A protein surface that mixes hydrophobic and charged side chains poses a double problem: a partner must shield the former from water without burying the latter unpaired. Here that surface lies on the helices of an adaptin-like N-terminal domain from a eukaryotic clathrin/coatomer adaptor, and the partner is a 75-residue minibinder.

The target sequence is: MYDFIDSCLRHKNEMVIYEAASTIVSLKCVTPKELSSAVNVLQLFISSPKPVLRYAAVRTLNKVAIQYPAAVTACNVDLETLITDSNRSIATLAITTLLKTGNEAGVDRLMKQISSFLSEISDQFKTVVVDAIKSLCQKFPRKHTVLMTFLSNMLREEGGYEINN

The starting binder is: DRSLFADFAEFSEDTEETDEFFKDHYAGKFVVKKLLGGEKALKKIYKEAEEDHDKFNYNIDKKEFLEYLKSLANQ

Here is the predicted structure of the unmutated complex.
Amino acid sequence: MYDFIDSCLRHKNEMVIYEAASTIVSLKCVTPKELSSAVNVLQLFISSPKPVLRYAAVRTLNKVAIQYPAAVTACNVDLETLITDSNRSIATLAITTLLKTGNEAGVDRLMKQISSFLSEISDQFKTVVVDAIKSLCQKFPRKHTVLMTFLSNMLREEGGYEINN
Amino acid sequence: DRSLFADFAEFSEDTEETDEFFKDHYAGKFVVKKLLGGEKALKKIYKEAEEDHDKFNYNIDKKEFLEYLKSLANQ
Repeated sequence: MYDFIDSCLRHKNEMVIYEAASTIVSLKCVTPKELSSAVNVLQLFISSPKPVLRYAAVRTLNKVAIQYPAAVTACNVDLETLITDSNRSIATLAITTLLKTGNEAGVDRLMKQISSFLSEISDQFKTVVVDAIKSLCQKFPRKHTVLMTFLSNMLREEGGYEINN
Repeated sequence: DRSLFADFAEFSEDTEETDEFFKDHYAGKFVVKKLLGGEKALKKIYKEAEEDHDKFNYNIDKKEFLEYLKSLANQ
């Protein structure tokens, strides 16, 4: 069963490689080793010169981070490079993924990185970022002031998005 | 759940990149999925490709593209 899919992780075609990784992470009974193999492939695509591969990787890692945030934490350094991506969808997915996988110690740095790109994020994606930050406030109460200051600055700087406190 | 192609096509402004991605996306699905789901899974992927082609009205000849996907399934 997994031998064929695992062999596809080493295929010559990048979209076959991606699809194999995406299939593995979607399996109900994925083993830690299989999950790690798929995540390692997606991690390599984060640095791809092709925007479609960066998008495919970060989109899939965002979904993986919902169930297996610890498995995605290894990609955090690479995901941080996507915050400055010229494609706003890629940057937003990188931000929201890091908000799911980030630890308490890294919150301050992450907020600084995000604040540099607030004006480039569309109103639709600002709502997604706001929701993710609200979740962080609940997860790390000691960081409440830093996170609420960031949210307050977002409200003042740009208009036209929905915020739910 | 929306397909990766549909998500990327919604945000991309480059039609040539989107056309190339459409082909590669469904080629990857056909290669990987032929083992897992047999003919039923391939028919589902084939129908999804038809719907995306019709919905987004890309430059790719529908008949030529579908013949390409069938050739990959025979490998």

All structures and binding effects described here are predictions of a model, not experimental measurements. Substitutions are always in the binder, and each mutant is compared with the reference, the best design up to that point. The starting design, which is the initial reference, cannot be placed reliably on the target, so its residues have no assignable contacts.

The first mutant changes Glu17 to Ser and Leu36 to Ala, both in the binder's second helix. Computed binding goes down. The binder still finds no definite position, and the effects of removing a charge and trimming a hydrophobic side chain cannot be separated.

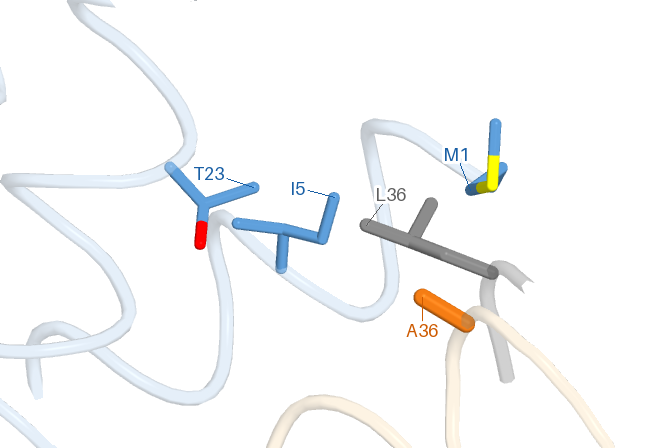
Leu36 to Ala, with the old side chain in gray, the new one in orange and target Met1, Ile5 and Thr23 in blue. Throughout, dashed lines are the polar contacts of just the one model drawn; a bond that most other predictions lack is treated as absent in the text.

The second mutant combines Asp1 to Asn, at the amino terminus, with Phe11 to Gly, in the first helix. The pair is predicted to be deleterious. No binding mode emerges to explain this, although glycine generally destabilizes helices.

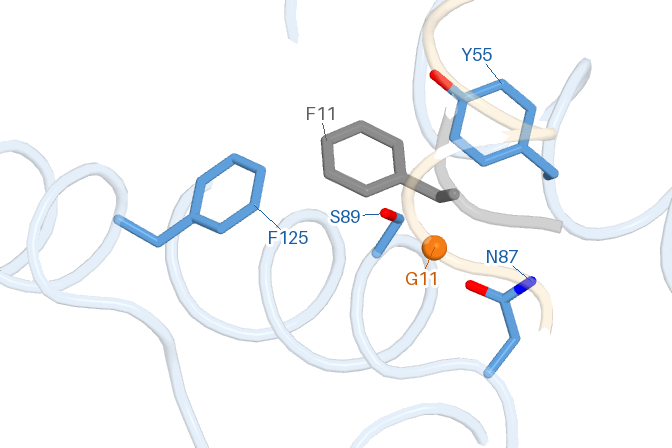
Phe11 to Gly, shown with target Tyr55, Asn87, Ser89 and Phe125.

Leu4 to Met, in the first helix, is next paired with Lys29 to Glu, in the second. The calculation disfavors this mutant. Its placement remains uncertain, and either the more flexible side chain or the charge reversal could be responsible.

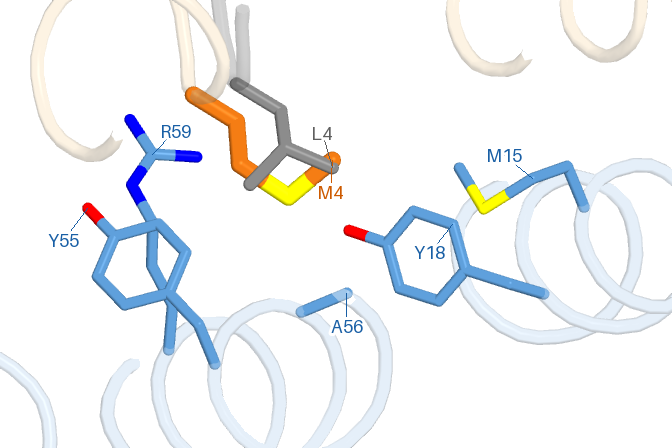
Leu4 to Met, shown with target Met15, Tyr18, Tyr55, Ala56 and Arg59.

Leu36 to Arg, made alone, exchanges a hydrocarbon side chain for a charged one. It is expected to reduce affinity. There are still no dependable contacts, but both mutants that remove this leucine fare worse, which suggests that its hydrophobic bulk is useful.

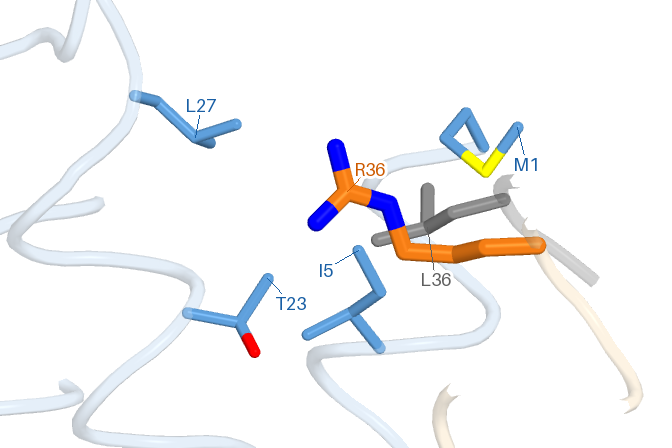
Leu36 to Arg, shown with target Met1, Ile5, Thr23 and Leu27.

Asp7 to Glu lengthens an acidic side chain in the first helix by one methylene. The substitution is predicted to be neutral, and the reference stays. This mutant does adopt a defined position, in which Glu7 lies against target Tyr55 and Arg59, with a hydrogen bond to the tyrosine and a salt bridge to the arginine. These plausible contacts bring no overall advantage here.

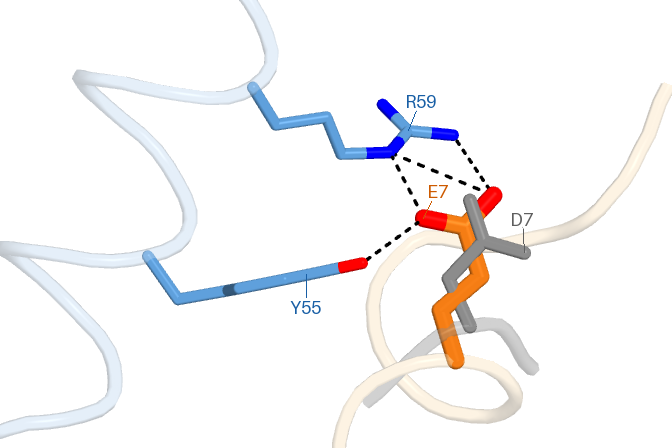
Asp7 to Glu, shown with target Tyr55 and Arg59.

Val31 to Leu slightly enlarges a hydrophobic residue in the second helix of the starting design. Computed binding is essentially unchanged. The complex remains unresolved, and the substitution is not kept.

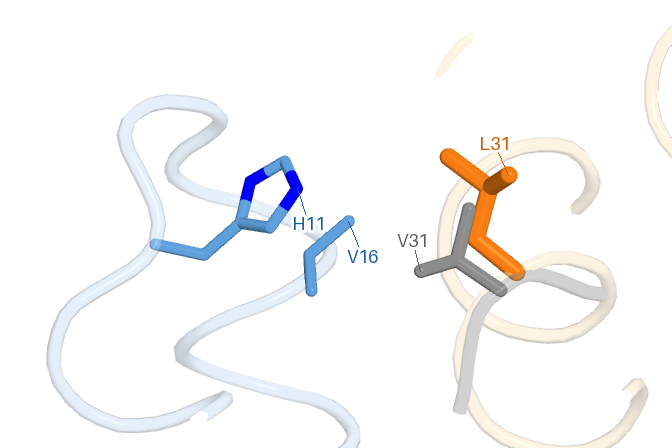
Val31 to Leu, shown with target His11 and Val16.

Gly28 to Asn introduces a polar side chain into the same helix. The result is a predicted loss. Without a settled complex the cause is unclear, though asparagine, like glycine, is a poor helix former.

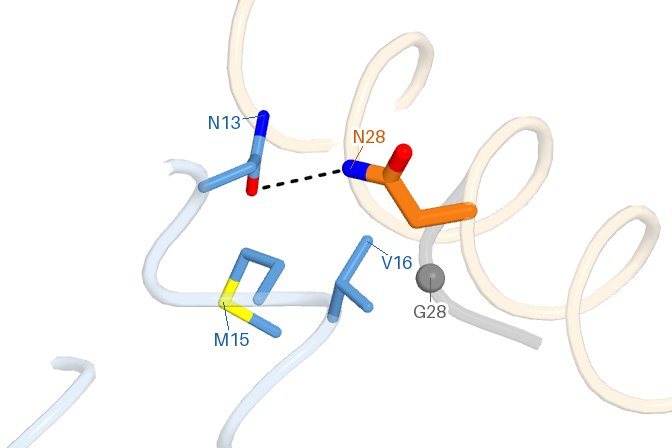
Gly28 to Asn, shown with target Asn13, Met15 and Val16.

At the adjacent position, Lys29 to Arg keeps the positive charge but spreads it over a guanidinium group. This is disfavored by the calculation. No reliable contacts are available to explain why so conservative an exchange matters.

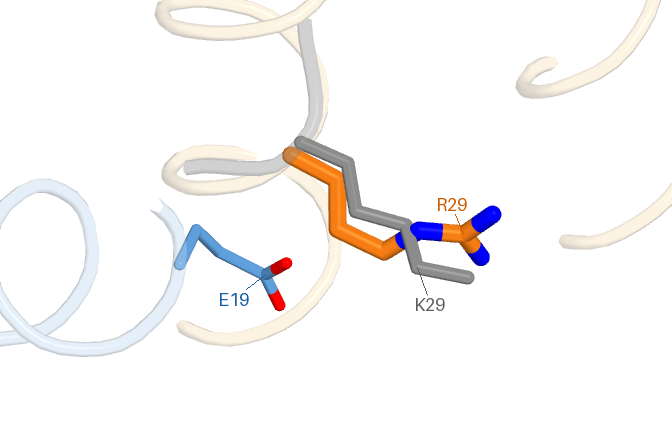
Lys29 to Arg, shown with target Glu19.

The ninth mutant joins Gly28 to Ala with Tyr58 to Gly, the latter in a loop. Computed binding goes up, and this mutant becomes the reference. The binder now has a defined position, with Ala28 nestled against target Met15, Val16 and Glu19, while Gly58 makes no persistent contact. Alanine plausibly steadies the helix and fills a small space, but an indirect contribution from the loop cannot be excluded.

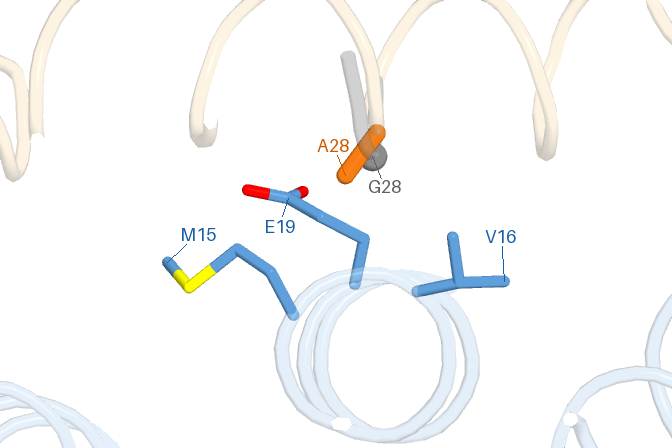
Gly28 to Ala, shown with target Met15, Val16 and Glu19.

Ser3 to Asp is then combined with Ala28 to Lys. In the reference, Ser3 sits in a loop and only grazes target Arg59, whereas Ala28 meets target Met15, Val16 and Glu19. A large predicted loss follows, and the defined binding mode disappears. Lysine may be too long and polar for the space alanine occupies, although Asp3 could share the blame.

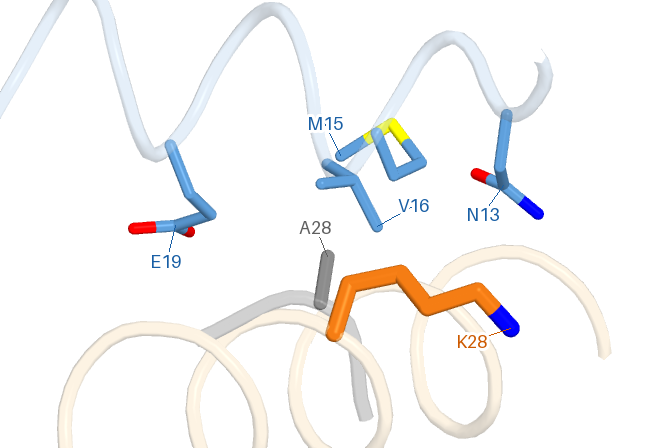
Ala28 to Lys, shown with target Asn13, Met15, Val16 and Glu19.

The next mutant carries Phe11 to Asn and Leu35 to Met. Phe11 rests on target Tyr55, Ser89 and Phe125, and Leu35 on target Phe4. Together the substitutions are predicted to be neutral, and neither is retained. Asn11 gives up the aromatic contacts but hydrogen-bonds to target Ser89, while Met35 still meets target Phe4. The phenyl ring at position 11 therefore seems dispensable, unless the two effects cancel.

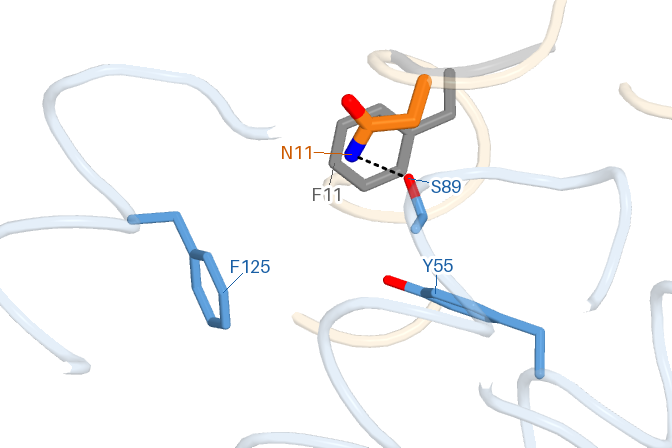
Phe11 to Asn, shown with target Tyr55, Ser89 and Phe125.

Ser3 to Lys and Ala28 to Tyr revisit the residue at the edge of target Arg59 and the one beside target Met15, Val16 and Glu19. The pair is expected to reduce affinity, and the binder again loses its defined position. Crowding at 28 would account for both this mutant and the one bearing Lys28, but each also alters Ser3, so the inference is tentative.

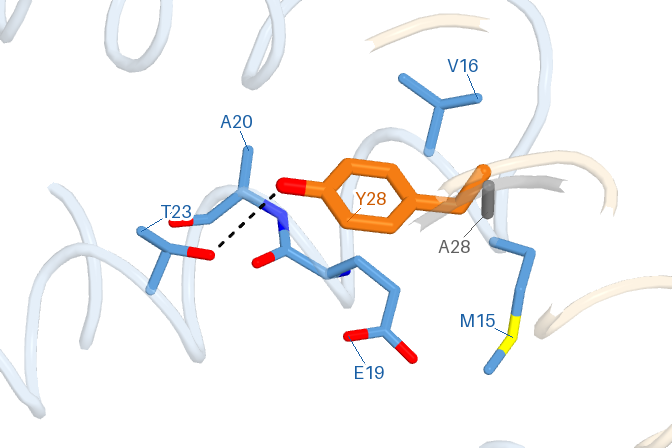
Ala28 to Tyr, shown with target Met15, Val16, Glu19, Ala20 and Thr23.

Asp7 to Glu returns, now accompanied by Phe11 to Ile. In the reference, Asp7 touches target Tyr55 and forms a salt bridge with target Arg59, and Phe11 contacts target Tyr55, Ser89 and Phe125. The combination is predicted to be beneficial and is carried forward. Glu7 keeps the salt bridge, lies along the arginine and adds a hydrogen bond to Tyr55. Ile11 retains Tyr55 and Ser89 but not Phe125, and binder Phe8 reaches target Pro51. The longer acid may fit better beside a smaller neighbor, but since Glu7 alone was neutral in the starting design, neither substitution can take sole credit.

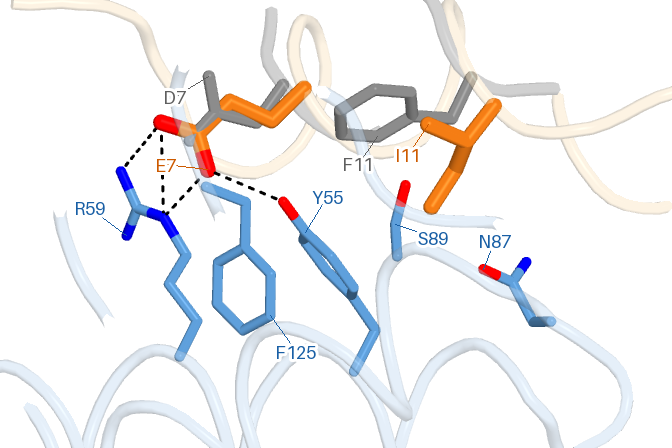
Asp7 to Glu and Phe11 to Ile, shown with target Tyr55, Arg59, Asn87, Ser89 and Phe125.

In the second helix, Asp24 to Ser and His25 to Tyr are made together. Asp24 lies against target Met15, and His25 hydrogen-bonds to target Glu19. The calculation favors the pair, which enters the reference. Ser24 stays on Met15, Tyr25 merely brushes Met15 and Glu19, and binder Lys29 now forms a salt bridge with Glu19. Binder Arg2 loses a backbone hydrogen bond to target Arg59, and binder Phe8 leaves target Pro51. The new ion pair and the removal of a charge beside the methionine may outweigh these losses.

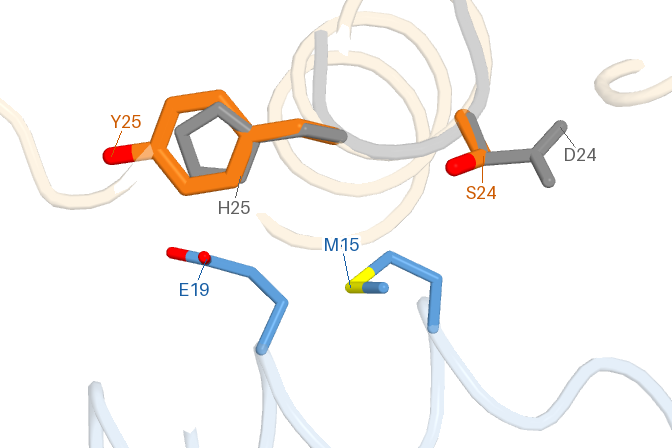
Asp24 to Ser and His25 to Tyr, shown with target Met15 and Glu19.

Leu4 to Trp and Phe21 to Val enlarge one hydrophobic residue and shrink another. Leu4 sits among target Tyr18, Tyr55, Ala56 and Arg59, while Phe21 spans target Met15 and Val52. Computed binding goes down sharply. Trp4 adds a hydrogen bond to target Tyr18 and a contact with Val52, and binder Asp1 pairs with target Lys63. However, Val21 no longer reaches Met15, binder Glu17 leaves Val52, and the salt bridge from binder Lys29 to target Glu19 breaks. The bulky indole, the shortened residue 21 or both probably unseat the second helix, and the added contacts do not compensate.

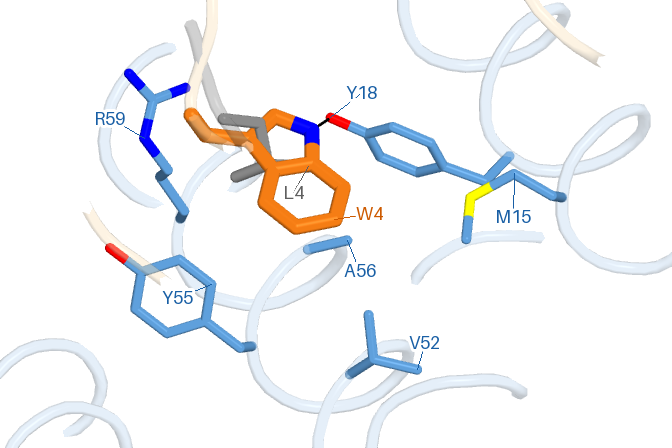
Leu4 to Trp, shown with target Met15, Tyr18, Val52, Tyr55, Ala56 and Arg59.

Phe8 to Tyr adds a hydroxyl to a first-helix ring that contacts target Val52 and Tyr55. This single substitution gives a predicted gain and is kept. Tyr8 preserves both contacts and extends to target Pro51. No hydrogen bond appears, so a slightly better fit is the likelier reason, although the proline contact does not persist in later modelling.

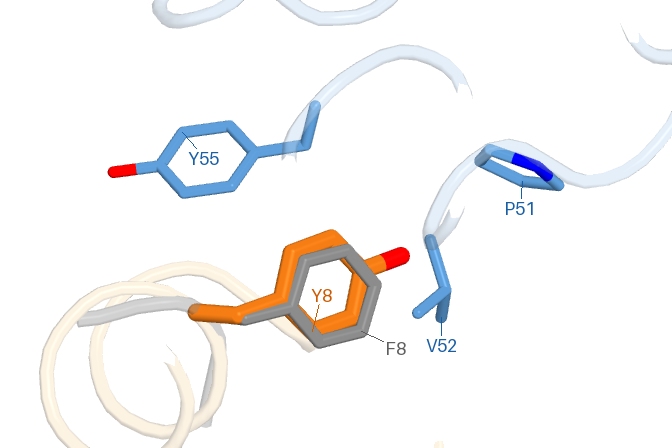
Phe8 to Tyr, shown with target Pro51, Val52 and Tyr55.

Lys33 to His replaces a second-helix residue that makes only glancing contact with target Glu19 and Thr23. It is expected to enhance affinity, and the mutant becomes the reference. His33 lies against both residues and hydrogen-bonds to each. The compact imidazole probably holds its polar atoms in place better than the flexible lysine does.

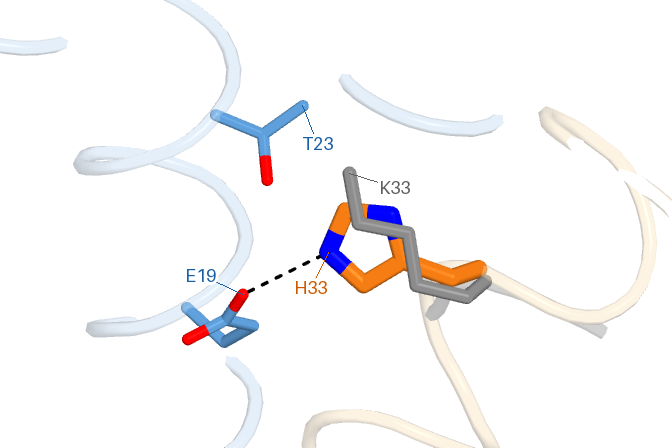
Lys33 to His, shown with target Glu19 and Thr23.

The following mutant pairs Lys29 to Leu with His53 to Tyr. Lys29 lies along target Glu19 and forms a salt bridge with it, while His53, in the third helix, has no lasting target contact. The pair is predicted to be deleterious and is discarded. Leu29 still touches Glu19 but cannot balance its charge, binder His33 no longer rests against that glutamate, and Tyr53 stays clear of the target. Binder Val32 gains contacts with target Ile5 and Cys8, and binder Arg2 regains its backbone hydrogen bond to target Arg59. The lost ion pair is the likeliest cause, though the earlier result with Arg29 suggests that charge alone is insufficient.

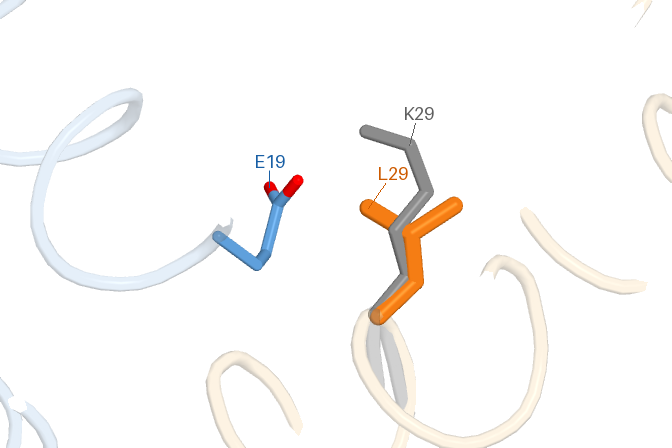
Lys29 to Leu, shown with target Glu19.

The best design overall is therefore the mutant that introduced His33. It also carries Glu7, Tyr8, Ile11, Ser24, Tyr25, Ala28 and Gly58, has a confidently modelled interface, and is predicted to bind far better than the starting design.

Its sequence is: DRSLFAEYAEISEDTEETDEFFKSYYAAKFVVHKLLGGEKALKKIYKEAEEDHDKFNGNIDKKEFLEYLKSLANQ

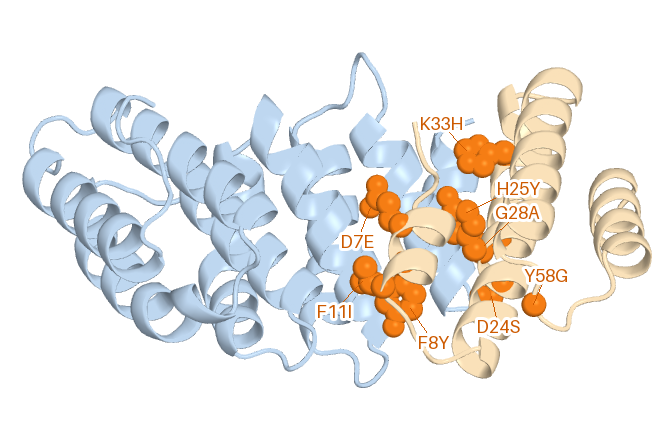
The final complex, with the target in pale blue, the binder in pale orange and the side chains that differ from the start as orange spheres.

For this target, the predictions favor two binder helices that combine moderately sized hydrophobic residues with a few well-placed polar ones. The first helix surrounds target Tyr55 with leucine at position 4, tyrosine at 8, isoleucine at 11 and glutamate at 7, which also pairs with target Arg59. In the second, phenylalanine at 21 bridges target Met15 and Val52, and small residues at 24 and 28 lie against Met15. Binder Val31 meets target Val16, while binder Leu35 and Leu36 cover target Phe4, Met1 and Ile5. Target Glu19 is best served by lysine at 29 for a salt bridge and histidine at 33 for hydrogen bonding, which extends to target Thr23.

The calculations argue against arginine at 36 or 29 and asparagine at 28. Less certainly, because these substitutions come only in pairs, they also disfavor bulky residues at 28, tryptophan at 4 together with valine at 21, and removal of the positive charge at 29. Extra contacts are not favored when they come at the cost of the pairing with target Glu19.